# Substitutions in a minibinder against a Roadblock/LAMTOR2 domain protein

A tyrosine, offering both an aromatic ring and a hydroxyl, sat on a strand among loop methionines at the binding site. It belonged to our target, a Roadblock/LAMTOR2 domain-containing protein from Candidatus Lokiarchaeota archaeon. All structures and outcomes here are a model's predictions, plausible but never checked by experiment.

Target sequence: MSDIKAIIEELSIDALESNTKIAAVAVISDSGTIIHQSENFDLMNQGDIILNVFKGDTSFELNNFNYTVIESSSEAIIAKSDSGMGYIIITKFQGGLLVVYAMPGADPELVLSFLKKYSPKLDNEL

Starting 75-residue binder: DEEEEEAEANMYRIWLDYLEEVSEAGKELKEEAIRELKEVREPLKDFYKKHGSKSPRMQKLLERVEEILKRLESQ

Predicted structure:
């Protein structure tokens, strides 16, 4: 039950100490339910938008910013803000999606590699 | 227009929250955070010059970044 919060806390501390520019984190279930989100990163009812990106969307709007998908696979998405306001990076795990917002100046490939260390820890924890 | 301004202000707030935490995480990270806060300060200054005092949220963010920098550089 509390394993998700512990995993995200560990991820957040590690991300901060490495100055990854991961400024916010969220966890979304396979149904689009927001399981966890950083206090300053309110996704409201936009979980379905995140789910739909894996269904082939090449662009999307989140929190009033437009993003273009620049890298996509069955397990991960890198999306860049059209206005230079950062990145949305998503990894799939068994049961849901791990979503982060990274500041401008982040290296999105490094962020994705970092997330791949943590997303397997979330497998079947929902 | 107001929704776009609010969204932008929220994004800057997220940036400052992150950088303030980085600045408190260690000596090397503090120096990195100072450099990055100065980079964030420039678009906030540009927004303030362009719009004057029309956006209280952006004005508060500019004040916040200056307060953080003043504190960090005085240590």
């Amino acid at each position: 039950m509390s394993d998700i919060k512990a995993i995200i806390e560990e991820l957040s501390i590690d991300a901060l100490e490495s100055n990854t520019k991961i400024a916010a984190v969220a966890v979304i279930s396979d149904s689009g339910t927001i399981i966890h989100q950083s206090e300053n990163f309110d996704l409201m009812n936009q979980g379905d938008i995140i789910l739909n990106v894996f269904k082939g969307d090449t662009s999307f709007e989140l929190n009033n910013f437009n993003y273009t998908v620049i890298e996509s696979s069955s397990e991960a998405i890198i999306a860049k803000s059209d206005s230079g306001m950062g990145y949305i990076i998503i990894t799939k795990f068994q049961g849901g999606l791990l979503v982060v917002y990274a500041m401008p100046g982040a290296d999105p490939e490094l962020v994705l590699s970092f997330l791949k260390k943590y997303s397997p820890k979330l497998d079947n924890e929902l | 227009d107001e929704e776009e301004e609010e969204a932008e202000a929220n994004m800057y707030r997220i940036w400052l929250d992150y950088l303030e935490e980085v600045s408190e995480a260690g000596k090397e990270l503090k120096e990195e955070a100072i450099r990055e806060l100065k980079e964030v300060r420039e678009p906030l200054k540009d927004f303030y010059k362009k719009h004057g005092s029309k956006s209280p949220r952006m004005q508060k963010l500019l004040e916040r970044v200056e307060e953080i920098l003043k504190r960090l550089e005085s240590q």

Each variant was built on, and compared with, the best design up to that point: the parent.

## Y to M at position 18

On the binder's first helix, Y18 lay against target L16, K21, I22, A23 and M103, and hydrogen bonded to N19 and the backbone of T20 and K21. Introducing M gave a severely compromised predicted affinity. The model could not place this variant reliably, probably because methionine replaces neither the broad ring nor its hydroxyl.

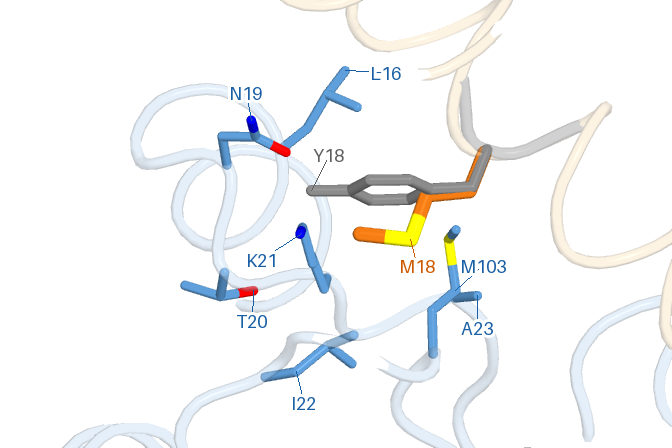
Y to M at position 18, overlaid on the parent's pose near target L16, N19, K21 and M103, with the old side chain gray, the new one orange and target residues blue. Dashes in these pictures mark polar contacts in a single prediction; some don't hold up in repeat predictions, and the text doesn't count them.

## D to N at position 17, L to V at 19, A to Y at 25

Binder D17 hydrogen bonded to target N40, L19 rested on target M103, and A25 grazed target L16. These substitutions likely made a far looser binder. No dependable pose emerged, so the lost charge, shortened side chain and added bulk all remained suspects.

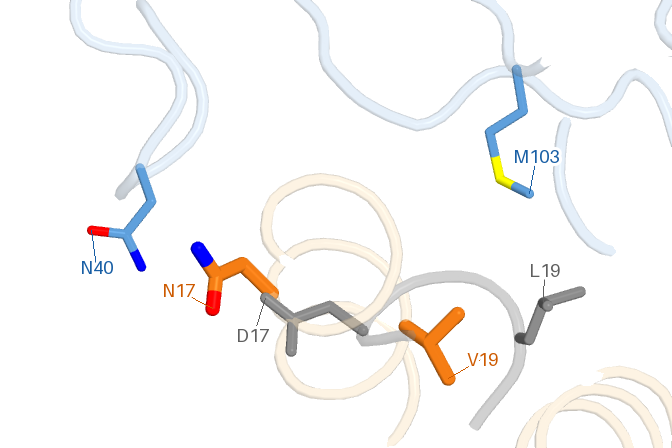
D to N at position 17 and L to V at 19, with target N40 and M103.

## V to A at position 22

Binder V22 leaned on target L16. With A in its place, predicted affinity was on a par with the parent's. Alanine scarcely reached L16, and binder Y18 lost its hydrogen bonds. In possible compensation, binder A25 met L16 and E32 formed a salt bridge with target K21.

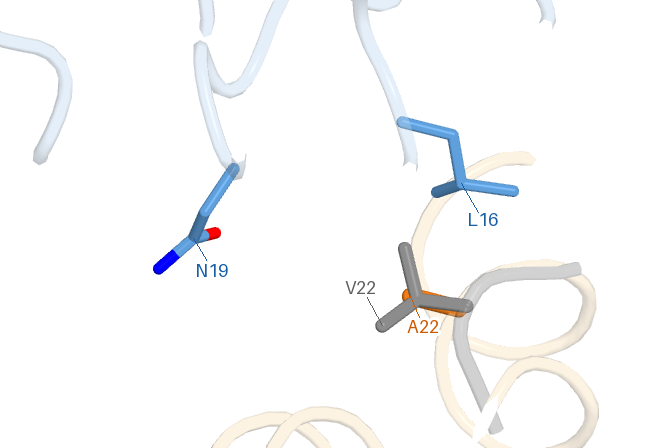
V to A at position 22, with target L16 and N19.

## E to R at position 4

Binder E4 had no lasting contact with the target. Given R here, modelled binding dropped. Arginine reached target F65 and hydrogen bonded to S83, but farther along, binder Y18 lost hydrogen bonds and L29 left target E17. The new contacts may have pulled the helix out of its best seating.

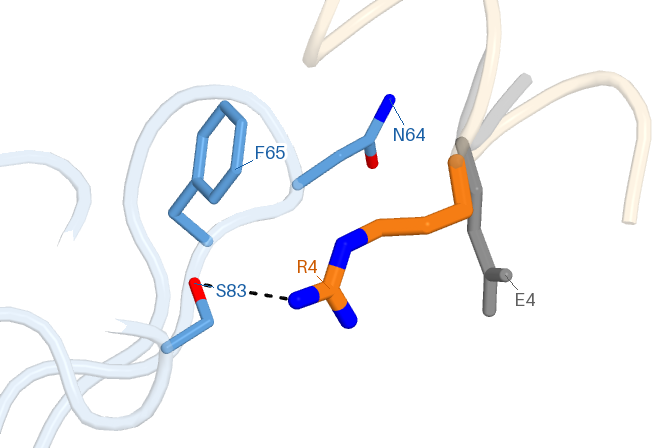
E to R at position 4, with target N64, F65 and S83.

## A to K at position 7, M to N at 11, R to Y at 13

Binder A7 touched target N64 and F65, M11 nestled among target F65, M85 and Y101, and R13 brushed target N40. The substitutions made the predicted interaction much weaker.

Binder K7 traded target F65 for N63, and Y13 settled on target N40. Binder N11 hydrogen bonded to target Y101 but lost M85. Polar side chains plausibly suited this greasy patch poorly, though no substitution was tested alone.

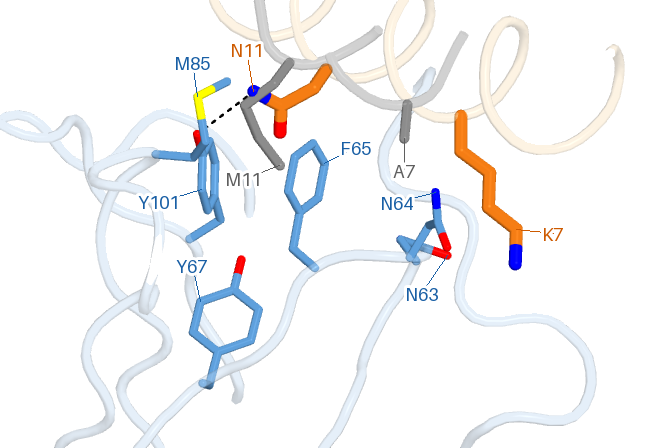
M to N at position 11 and A to K at 7, with target N63, N64, F65, M85 and Y101.

## I to L at position 14, E to W at 21, E to N at 36

Binder I14 contacted target A23, N40 and Y101, and E21 lay on target L16. From the second helix, E36 bonded with target N19 and K21. This variant's computed affinity decreased.

The pose shifted, with binder L14 against target N40 and F41, W21 against target E9, S12 and I13, and N36 hardly engaged. Binder W15 left target M85 and Y101, perhaps the real cost, but no single substitution could be blamed.

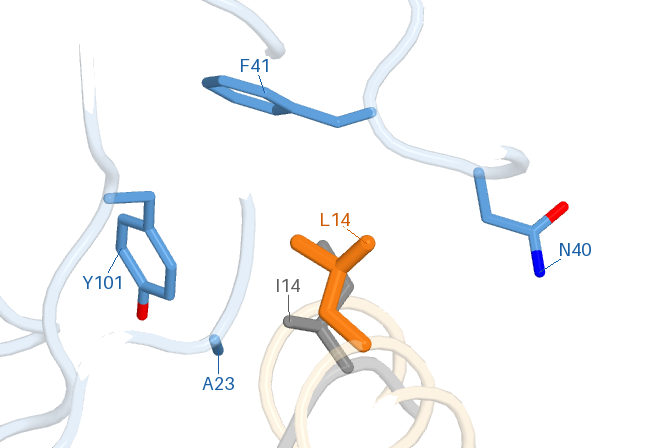
I to L at position 14, with target A23, N40, F41 and Y101.

## E to Q at position 3, R to Q at 13, E to T at 21

Binder E3 and R13 skimmed target N64 and N40, respectively, while E21 rested on target L16. Predicted affinity was conserved. All the new side chains made only glancing contact, suggesting that the old ones had contributed little. Binder Y18 again lost hydrogen bonds, while A25 picked up target L16.

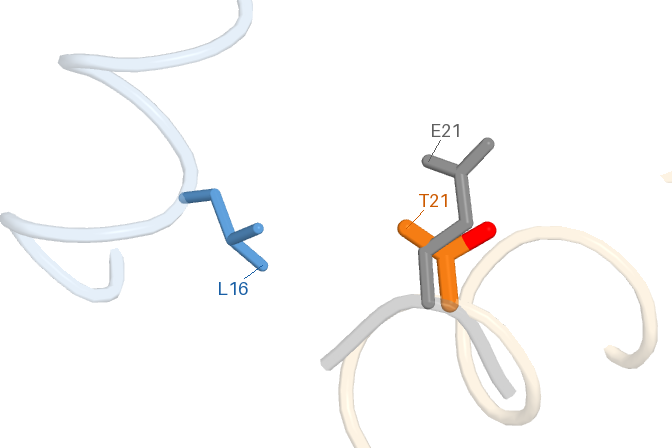
E to T at position 21, with target L16.

## E to N at position 21

Here the binder's E21, lying against target L16, changed alone. N likely made the binder neither tighter nor looser. Asparagine kept the contact, so the negative charge appeared dispensable.

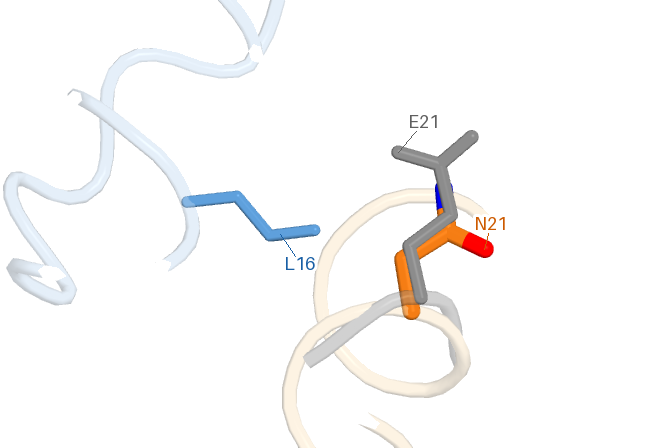
E to N at position 21, with target L16.

## Y to K at position 12

Binder Y12 covered target M85. After the change to K, the model showed a loss in affinity. Lysine hardly met M85, and binder Y18 lost hydrogen bonds while L29 left target E17. A flexible, charged side chain was probably a poorer partner for methionine than a ring.

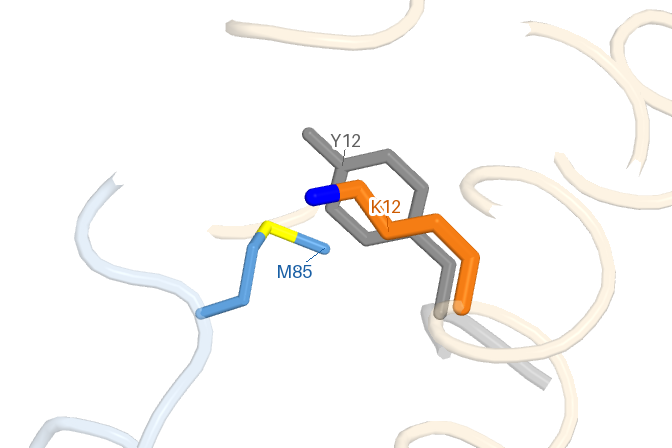
Y to K at position 12, with target M85.

## E to A at position 21

The parent still had E21 against target L16. Given A here, predicted binding rose, and this variant became the parent. Alanine kept the same contact, so the contacts alone did not explain the gain. A small, nonpolar, helix-favoring residue may have suited the leucine better than E, N or T.

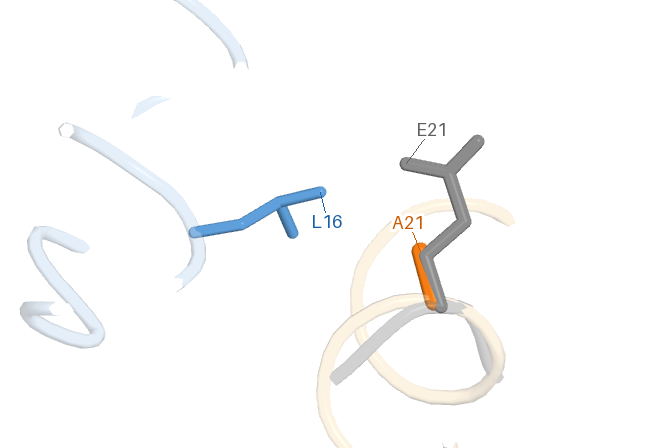
E to A at position 21, with target L16.

## W to Q at position 15

Binder W15 spanned target M85, Y101, M103 and P104 and hydrogen bonded to Y101. Q made the modelled interaction weaker. Glutamine kept that bond and added another to the M85 backbone, but no longer lay against M85 or P104. Hydrogen bonds apparently could not replace the indole's broad surface.

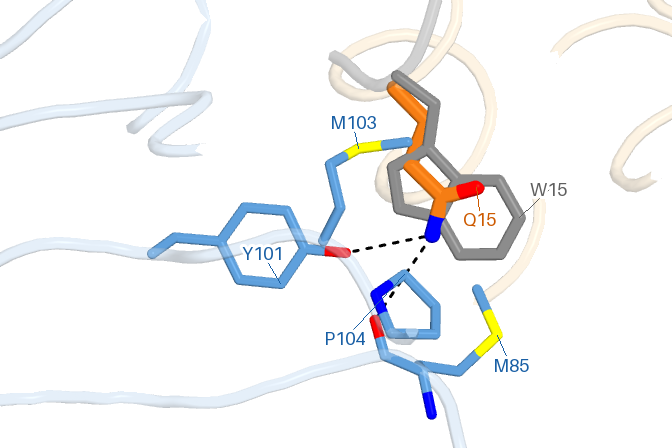
W to Q at position 15, with target M85, Y101, M103 and P104.

## V to A at position 22, alongside A21

In the new parent, binder V22 only grazed target L16 and N19. The alanine variant's predicted affinity decreased. A22 just brushed L16, binder Y12 left target M85, and Y18 lost hydrogen bonds. This substitution had been neutral beside E21, so perhaps shrinking both neighbors left too little bulk near target L16.

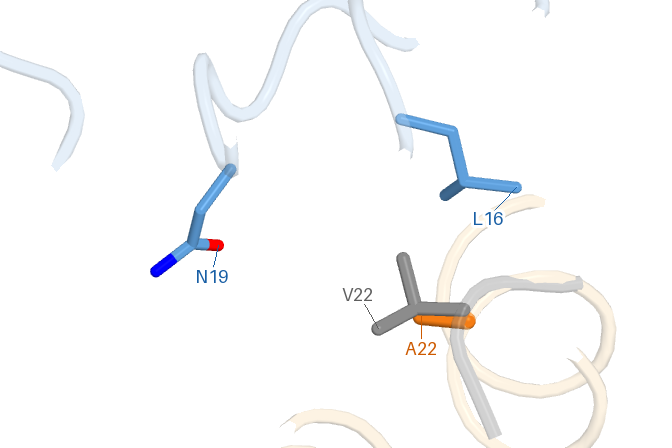
V to A at position 22, with target L16 and N19.

## M to L at position 11

Binder M11 sat among target F65, M85 and Y101. With L introduced, computed affinity was conserved. Leucine kept the same partners, as might be expected of a similarly sized hydrophobic residue, and binder E8 came to touch target M85.

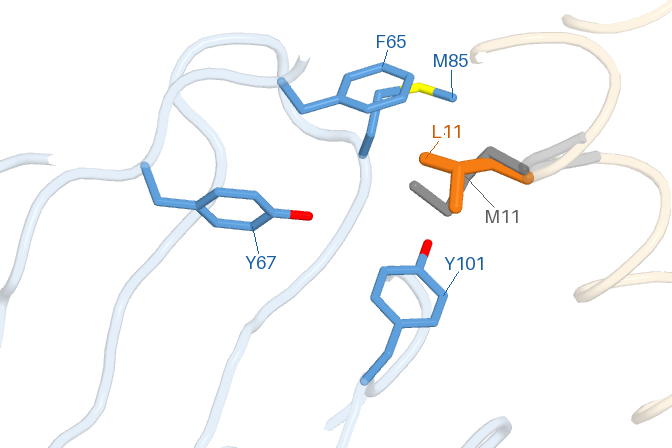
M to L at position 11, with target F65, Y67, M85 and Y101.

## E to V at position 5, A to V at 25, K to E at 27

None of these binder residues held a steady target contact in the parent. Together, the substitutions likely made a tighter binder, which became the parent.

Binder V25 reached target L16 and E17, while V5 and E27 stayed off the interface. Binder N10 gained a hydrogen bond to the target's N40 backbone, although Y12 left target M85. Extra nonpolar contact from V25 was a plausible cause, but it was never isolated.

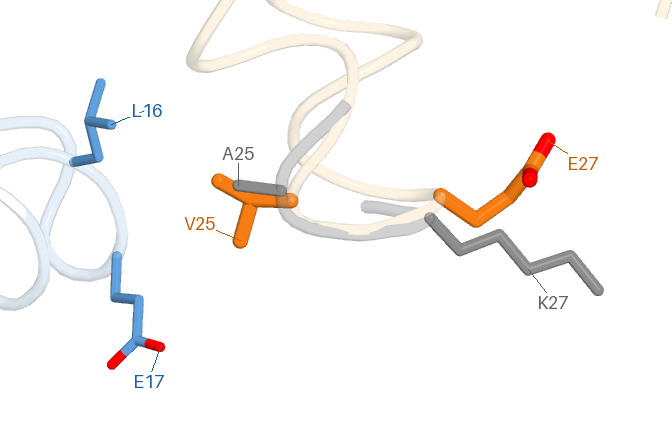
A to V at position 25 and K to E at 27, with target L16 and E17.

## M to L at position 11, alongside V25

Binder M11 still contacted target F65, M85 and Y101. With L, the model again showed parity with the parent. The contacts were unchanged, suggesting that this patch did not need methionine's sulfur.

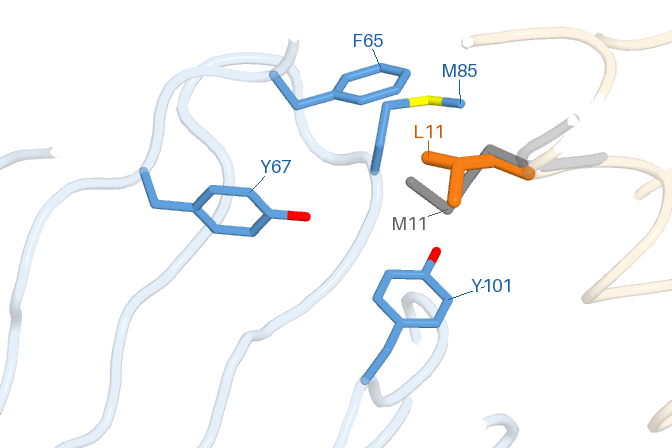
M to L at position 11, with target F65, Y67, M85 and Y101.

## E to D at position 4, L to M at 29, L to I at 44

Of these binder residues, only L29 steadily touched the target, at N19. Predicted binding stayed level. Binder M29 kept that contact, D4 skimmed target N64, and I44 stayed clear. Such conservative substitutions at the margins probably changed little.

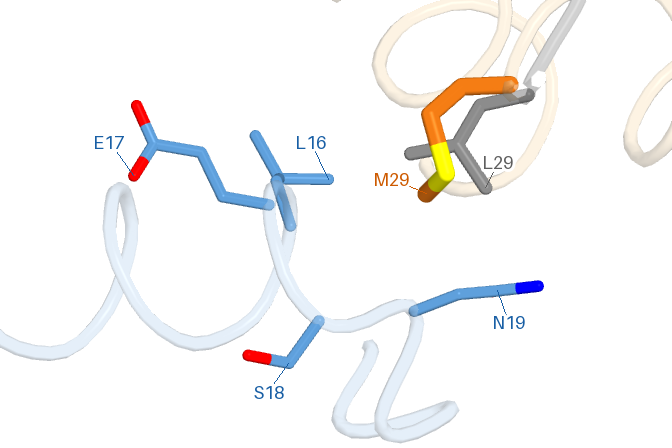
L to M at position 29, with target L16, E17, S18 and N19.

## E to D at position 3, E to W at 8, M to F at 11

Binder E3 grazed target N64, E8 touched target M85, and M11 met target F65, M85 and Y101. The substitutions made the predicted interaction far weaker.

Binder D3 and F11 kept the old partners and W8 added target F65, but binder N10 lost its hydrogen bond and V22 left target N19. The new rings may have crowded one patch, though the contacts did not establish this.

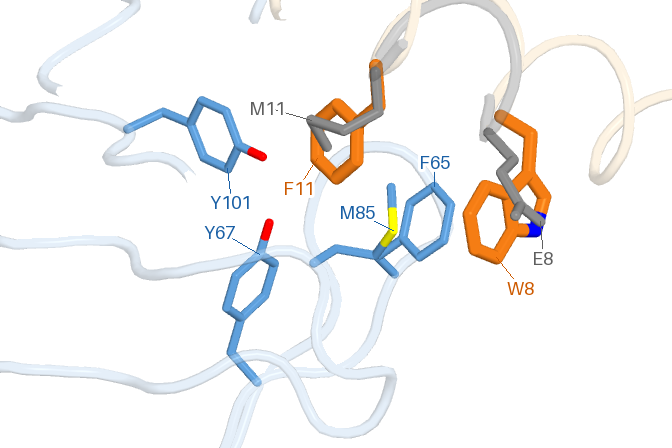
M to F at position 11 and E to W at 8, with target F65, Y67, M85 and Y101.

## What this target wants from a binder

The best design carried E to V at position 5, E to A at 21, A to V at 25 and K to E at 27. It was predicted to bind better than the start, and the model was confident of its interface.

Final sequence: DEEEVEAEANMYRIWLDYLEAVSEVGEELKEEAIRELKEVREPLKDFYKKHGSKSPRMQKLLERVEEILKRLESQ

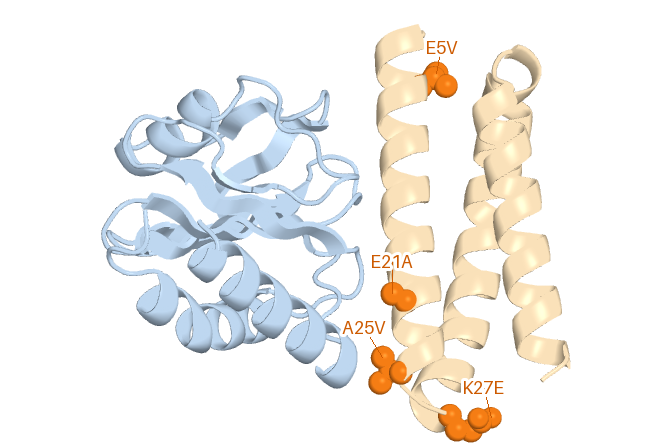
The final complex, with the target pale blue, the binder pale orange and side chains that differ from the start as orange spheres.

The predictions favored a first helix anchored by aromatics: binder Y18 against the target's N19 to K21 loop, and W15 across target M85, Y101, M103 and P104. They also preferred Y to K at binder position 12, and accepted either M or L at 11, facing target F65.

Around target L16, they favored compact nonpolar side chains: A21, V22 and, less certainly, V25 on the binder. The best design also kept binder I14 against target Y101, hydrogen bonds from N10 and D17 to target N40, and second-helix bonds from E32 and E36 to target N19 and K21, though none was tested alone.

The predictions argued against replacing the aromatic anchors, placing R at binder position 4, or having alanine at both 21 and 22. More tentatively, since the evidence came from combined substitutions, they discouraged polar residues at 7 and 11 and large rings at 8, 11, 21 and 25.